# A nanobody against a helical face of Dyadobacter glyoxalase

An arginine stands out on one helical face of the glyoxalase from Dyadobacter, offering a binder both a positive charge and a long stem to pack against. A nanobody was varied against this face. All structures and binding effects were computed, not measured, and may be mistaken.

Target sequence, possibly one domain of the protein: MSENTEILLSLRPVIETEPAINPSEKFQNETLRPILKFQNDTLIRVVRQYAFNRKTKLSQLTEADKKLYITNVLRQDIKLHSLLKGIVIGHFTEEEWLIYIAHEADVNRRISNLILQRLLSNLAEL

Starting nanobody: EVQLVESGGGLVQAGGSLRLSCVASGITLEGDRLAWYRQPPGNERDWVATIDEEGTFYADSVKGRFTVSRDNAKNTLYLQMNSLEPEDTATYYCWDWGYEIWGQGTLVTVSS

Predicted complex (target, then binder):
């Protein structure tokens, strides 16, 4: 086990989850959710800067318009989405990377959905 | 080998129609969010249309003229382009959000 693995795992907050039914849920609950919680503020900062650079006054939008804006940019702008995903997968250990490439489409879908859910849960910070 | 291959581009006069295809091999498109993007000469890639399990979605500039669809049995994504305008001239790319891969592109040129 590399020293890098121990450091990466040490960054992750403890999150209470229900027992996973299958390996995909286990990976989501034990790997993806803790990483996303650890990087919560970084994800928010990236989206705020993205909007600022495009002259979108995000703080002046209604809550409904913020939700629409966030959903649209994450589902349309591949560069933004890839940057946010990179923040998550950059925290994977070697073992987690091997799991990821074995289930690539499923894990990518879960990452995308979790990033969106987290941003929509933090509209006040945007 | 995993790849997406676009075809169906070409030269067409304004007002004409083209149907683009994107055939996947080495991966299965069913269940994935799939999209068409286009890159006009000298510009960045712009979103054109998306199809997923919730439905189809279009950029304002193509609504009512373009239709995205898929045939899971043929592992193929389609873009039907009607009432083409010179502004539609671009290289068209398909994108699979699940595997996060691009096709090589197919050129559409719309002459006035």
């Amino acid at each position: 086990m590399s020293e890098n693995t121990e450091i990466l795992l040490s960054l992750r907050p403890v999150i209470e989850t229900e027992p996973a039914i299958n390996p995909s849920e286990k990976f989501q609950n034990e790997t993806l959710r803790p990483i996303l919680k650890f990087q919560n503020d970084t994800l928010i900062r990236v989206v705020r800067q993205y909007a600022f650079n495009r002259k979108t006054k995000l703080s002046q939008l209604t809550e409904a318009d913020k939700k629409l804006y966030i959903t649209n940019v994450l589902r349309q702008d591949i560069k933004l989405h890839s940057l946010l995903k990179g923040i998550v997968i950059g925290h994977f250990t070697e073992e987690e990377w091997l799991i990821y490439i074995a289930h690539e489409a499923d894990v990518n879908r879960r990452i995308s959905n979790l990033i969106l859910q987290r941003l929509l849960s933090n509209l006040a910070e945007l | 080998e995993v790849q997406l291959v676009e075809s169906g581009g070409g030269l067409v006069q304004a007002g004409g129609s083209l149907r683009l295809s994107c055939v996947a091999s080495g991966i299965t498109l069913e269940g994935d969010r799939l999209a068409w993007y286009r890159q006009p000469p000298g510009n960045e890639r712009d979103w054109v249309a998306t199809i997923d399990e919730e439905g189809t979605f279009y950029a304002d500039s193509v609504k009512g003229r373009f239709t995205v669809s898929r045939d899971n049995a043929k592992n193929t994504l389609y873009l039907q382009m009607n009432s083409l305008e010179p502004e539609d001239t671009a290289t068209y790319y398909c994108w699979d959000w699940g595997y996060e891969i691009w096709g090589q592109g197919t050129l559409v040129t719309v002459s006035s």

Numbering is sequential along each chain, not by an antibody scheme. The arginine was target R75, with Q76, I78, H81 and K85 nearby and A105, N108 and R109 on another helical stretch. Each mutant was compared with the parent, the best design so far, and its substitutions were carried forward only if it replaced that parent.

## CDR3 across the helices

G98A and Y99P changed a glycine whose backbone hydrogen-bonded to target N108 and a tyrosine that lay on target A105. The mutant was predicted to bind much more weakly. No reliable pose emerged, perhaps because both substitutions restricted the loop's backbone.

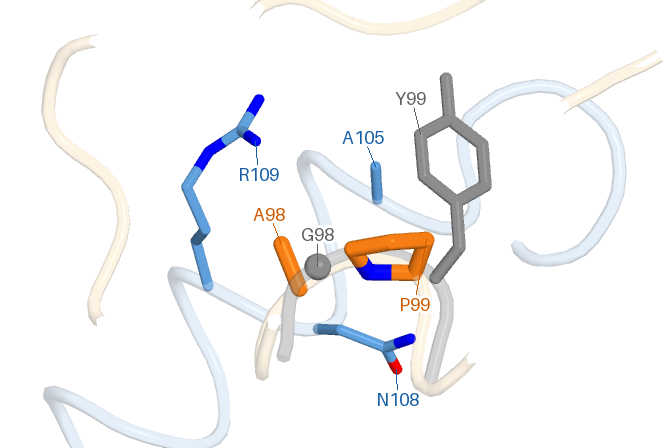
G98A and Y99P near target A105, N108 and R109, with old side chains gray, new ones orange and target residues blue. Here and below, any dashes link polar atoms that lie close in one sampled model; some don't hold up in repeat predictions, and the text doesn't count them.

G98L altered the same glycine, while E100D shortened a glutamate that formed a salt bridge with target K85. Predicted binding was far weaker, and the complex could not be modelled with confidence. Aspartate keeps the charge but may lack the reach.

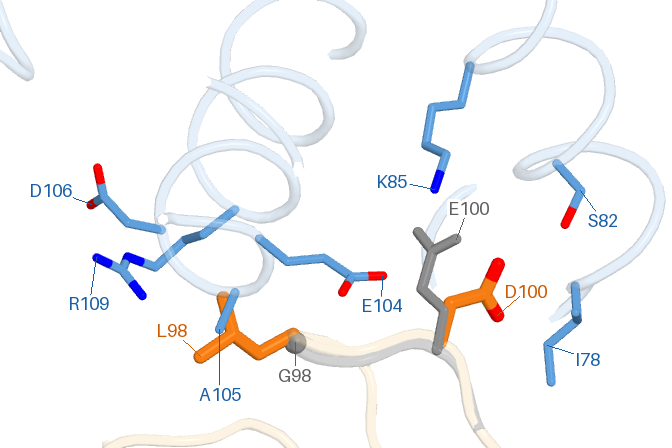
G98L and E100D laid onto the parent's pose, near target K85, E104, A105 and R109.

W97I replaced a tryptophan lying against target R75, I78 and H81, and E100H removed the charge paired with K85. This mutant was expected to bind much more weakly and had no dependable placement. Losing either the broad ring or the salt bridge could have been responsible.

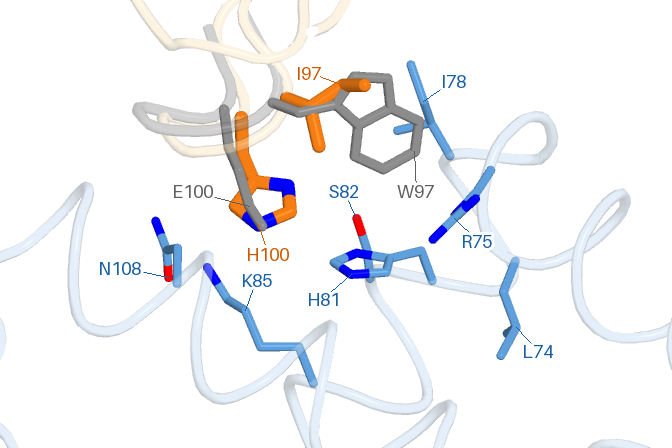
W97I and E100H laid onto the parent's pose, near target R75, I78, H81 and K85.

G98P and Y99E returned to the residues facing target N108 and A105. Computed binding weakened sharply. P98 kept the backbone hydrogen bond and met A105 and R109, but E99 only grazed A105. The nanobody shifted, gaining salt bridges elsewhere while W97 left target I78 and E100 stopped packing on K85, which suggests that the new charge pairs could not replace the packing.

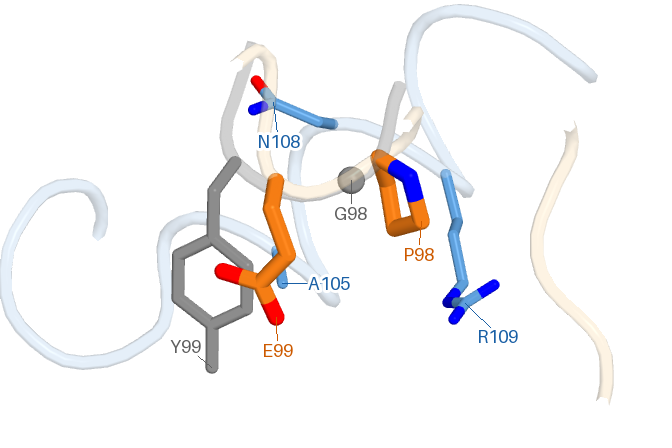
G98P and Y99E beside target A105, N108 and R109.

## Around R75 and R109

R33M removed a CDR1 positive charge close to target R75, and G98Y put a ring on the glycine bonded to N108. The mutant was predicted to bind more tightly and became the parent. M33 lightly touched target L74 and R75, while Y98 kept the backbone bond and packed on R109. Binder D52 took over from E54 as the salt-bridge partner of R75, and T50 hydrogen-bonded to that arginine's backbone, although E100 lost its packing on K85 and neared the like charge of target E104. Relief of repulsion and added packing could each have helped.

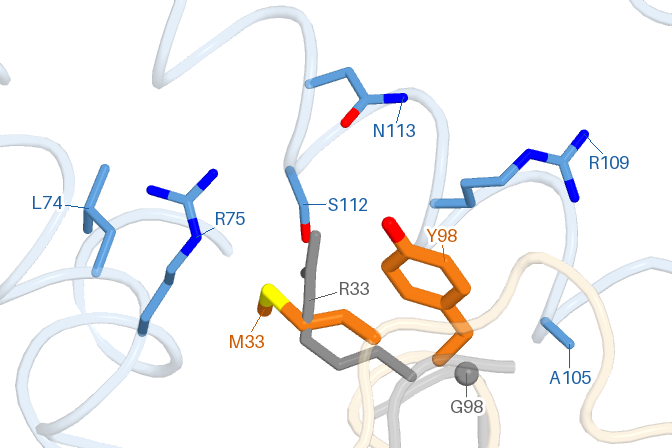
R33M and G98Y with target L74, R75, A105 and R109.

In CDR2, E54G removed a glutamate that now only brushed target R75, and F57L replaced a ring packed on it. Tighter binding was predicted, and both were kept. G54 remained marginal, whereas L57 reached target N72. Leucine may have fitted this edge better, or glycine may have eased the turn.

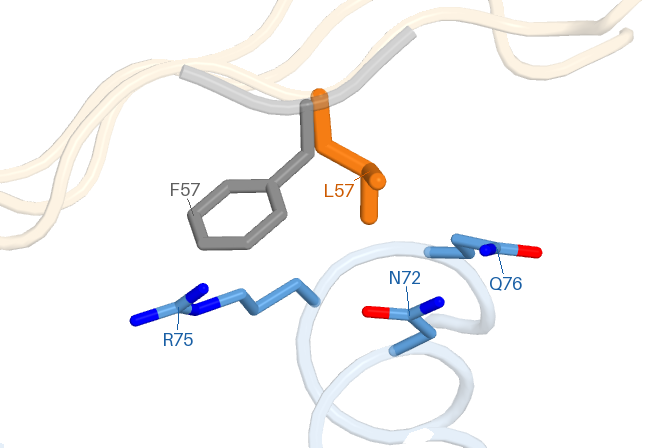
F57L beside target N72, R75 and Q76.

Y98G and Y99H changed two tyrosines, both touching target A105 and the first also R109. The model had this mutant binding far more weakly. G98 still bonded to N108 and H99 still met A105, but the packing at 98 vanished, and binder T50 and W97 no longer lay on R75. The tyrosines may have helped seat the wider interface.

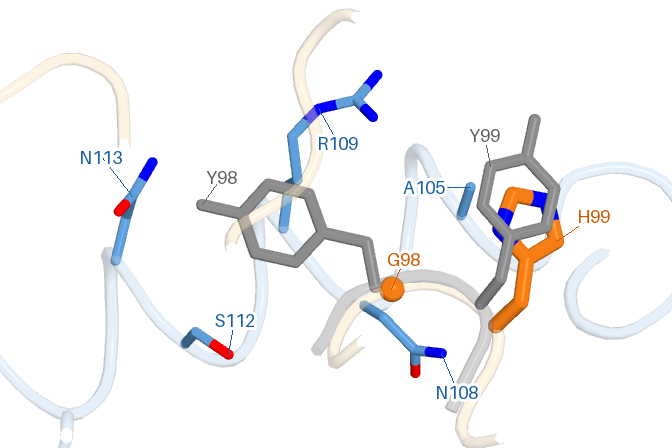
Y98G and Y99H near target A105, N108 and R109.

D52L removed the salt bridge to target R75, and Y98F took the hydroxyl from the ring on A105 and R109. Predicted binding fell steeply, with no trustworthy pose. Leaving the arginine without its acidic partner was a plausible cause, though a role for the hydroxyl could not be excluded.

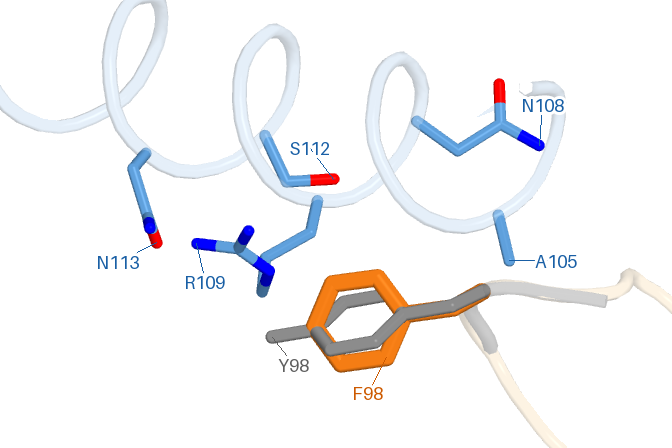
Y98F laid onto the parent's pose, near target A105, N108 and R109.

## The patch around I78 and its flanks

D32Q changed a CDR1 residue with no lasting target contact, and W97F shrank the ring against target R75, Q76, I78 and H81. Expected to bind more tightly, this mutant became the parent. F97 kept those neighbors, and Q32 still had no stable partner. The smaller ring may have fitted more comfortably, but the contacts did not explain the gain.

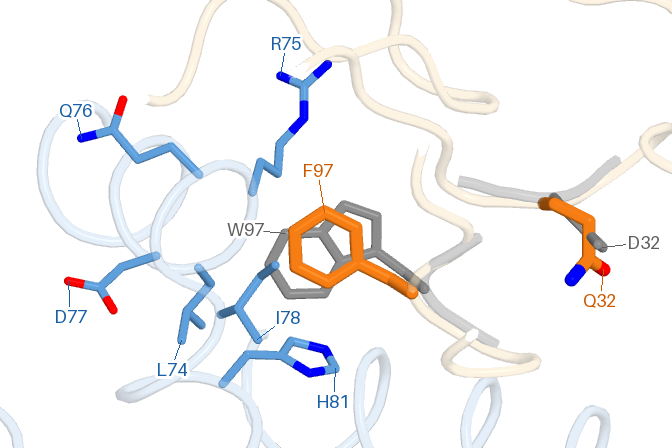
W97F and D32Q, shown with target R75, Q76, I78 and H81.

L57S made the leucine on target N72 and R75 small and polar, while F97L removed the ring from the I78 patch. Much weaker binding was predicted, and no pose was convincing. Both substitutions reduced the nonpolar surface around R75, which probably loosened the fit.

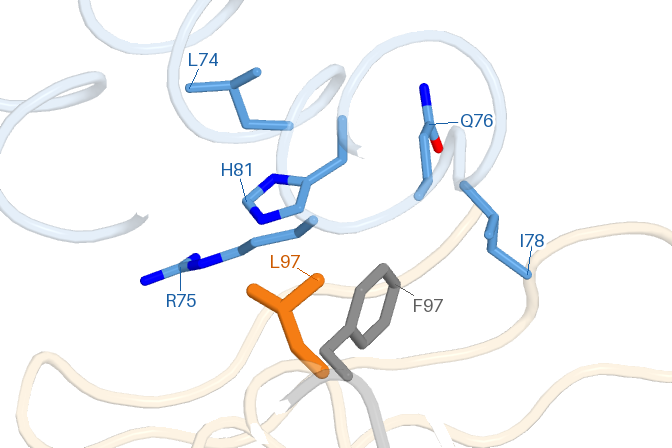
F97L among target L74, R75, Q76, I78 and H81.

Q32D restored the aspartate at a position without steady contacts, and Y98G stripped the ring from target A105 and R109. The mutant was computed to bind far more weakly. D32 formed a salt bridge with R109 and G98 held the N108 bond, but F97 lost target Q76. The new charge pair apparently could not stand in for the tyrosine's packing.

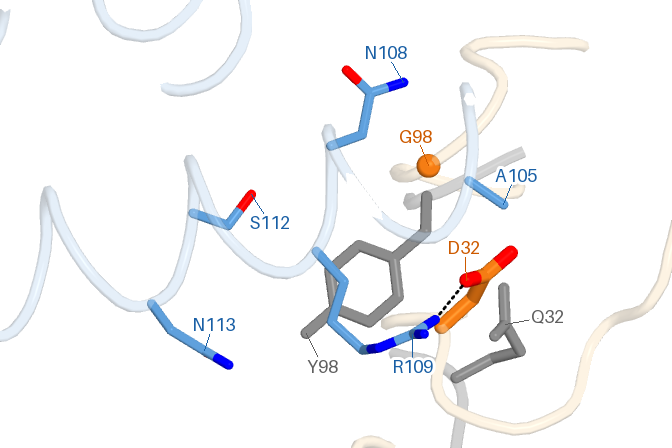
Y98G and Q32D near target A105, N108 and R109.

L57A trimmed the side chain on target N72 and R75, and Y99W enlarged the ring on A105. Here the prediction was for weaker binding. W99 still met A105, but A57 scarcely reached its neighbors, binder G55 lost a backbone hydrogen bond to R75, and F97 left Q76. Alanine was probably too short to support this edge, though the bulkier ring may also have interfered.

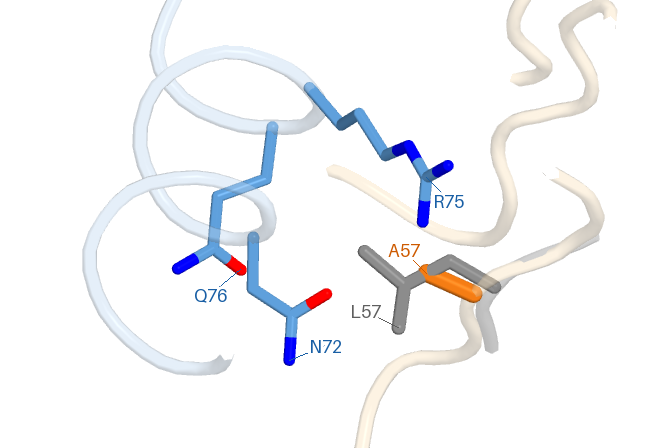
L57A beside target N72, R75 and Q76.

## Contacts of CDR2 and CDR3

Y98T and Y99G removed both rings from the target's A105 and R109 surface. The mutant was predicted to bind much more weakly and found no reliable pose. Threonine and glycine likely left too little to cover the helix.

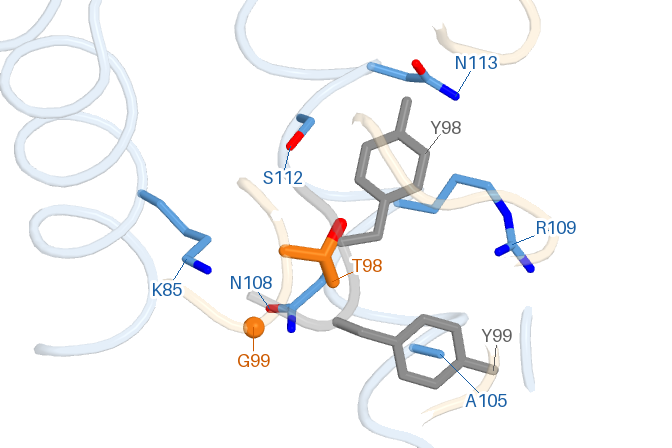
Y98T and Y99G near target K85, A105, N108 and R109.

L57R put a positive charge in place of the leucine on target N72 and R75, and E100Y replaced the glutamate paired with K85. Modelled binding was far weaker. The nanobody took a different pose, with R57 hydrogen-bonded to target H103 and the backbone of A102, and Y100 on target K26 and I99. Repulsion from R75 and the missing salt bridge may both have disfavored the original placement.

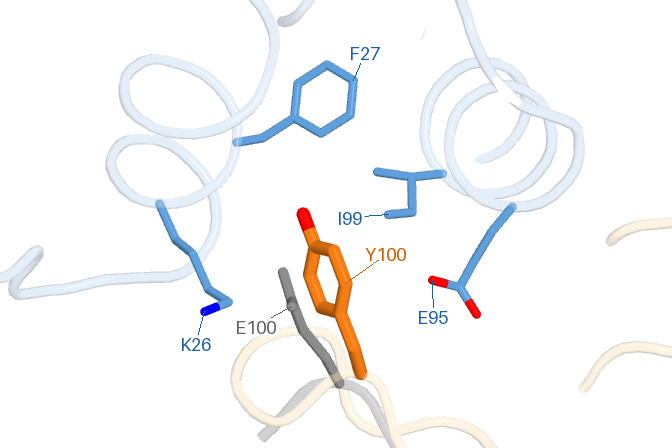
E100Y with the parent laid onto the new pose, near target K26, F27, E95 and I99.

T50E replaced a threonine that packed on target R75 and hydrogen-bonded to its backbone, while Y99F removed the hydroxyl from the ring on A105. The mutant was expected to bind much more weakly, and its placement was uncertain. Although glutamate complements arginine in charge, it may have been too long here, and it cannot donate a hydrogen bond as threonine can.

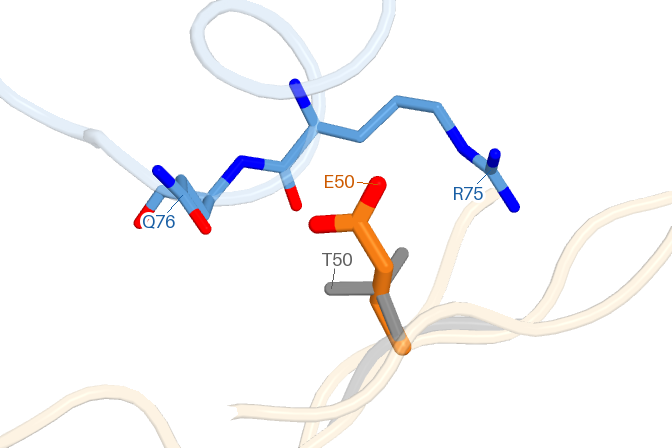
T50E laid onto the parent's pose, beside target R75 and Q76.

T56S changed a residue at the fringe of target R75, and Y98E exchanged the ring on A105 and R109 for an acid. Binding was predicted to be far weaker. S56 stayed peripheral and E98 kept the tyrosine's contacts, but no salt bridge to R109 appeared, and F97 lost R75 and Q76. The ring may have helped position the neighboring F97.

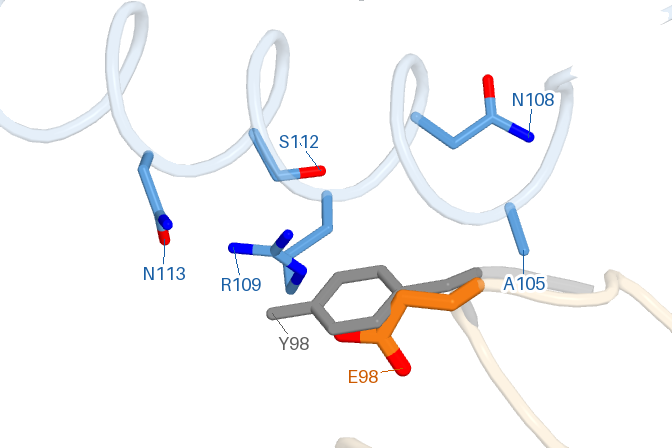
Y98E near target A105, N108 and R109.

D52S removed the acidic partner of target R75, and Y98R replaced the tyrosine on A105 and R109 with a positive residue. Computed binding was much weaker, with no credible pose. A lost salt bridge and repulsion from R109 were both plausible causes.

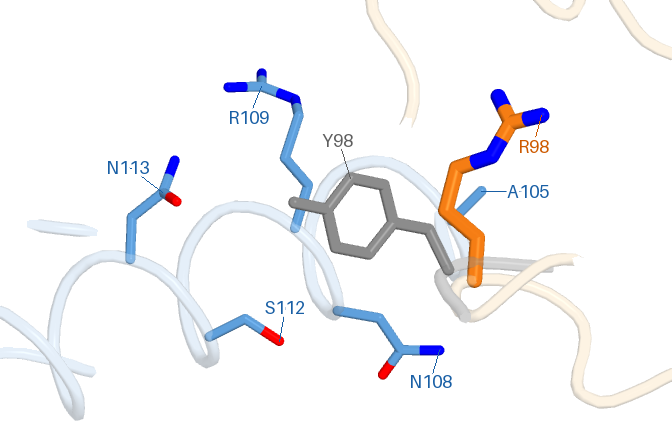
Y98R laid onto the parent's pose, near target A105, N108 and R109.

## What the site asks of a binder

The best design carried D32Q, R33M, E54G, F57L, W97F and G98Y. It had a confidently modelled interface and was predicted to bind much more tightly than the starting nanobody.

Its sequence: EVQLVESGGGLVQAGGSLRLSCVASGITLEGQMLAWYRQPPGNERDWVATIDEGGTLYADSVKGRFTVSRDNAKNTLYLQMNSLEPEDTATYYCWDFYYEIWGQGTLVTVSS

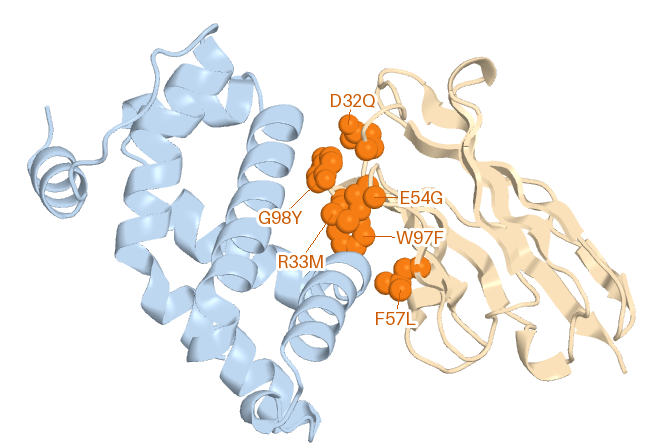
The final complex, with the target pale blue, the binder pale orange and side chains that differ from the start as orange spheres.

Because substitutions came in pairs, individual roles remain inferences. Around target R75, the predictions favored an acid at binder position 52, a small hydrogen-bonding threonine at 50, and nonpolar methionine and leucine at 33 and 57. Target Q76 and I78 were covered by binder Y37, W47, W95 and W102, which were never varied, and by position 97, where an aromatic ring, best of all phenylalanine, was favored. Tyrosines at 98 and 99 suited target A105 and R109, with the backbone of 98 bonded to N108, and glutamate at 100 supplied a partner for K85.

The predictions argued against placing positive charges beside the target's arginines, shrinking residue 57 below leucine, removing the CDR3 rings, or counting on a new salt bridge to make up for lost packing.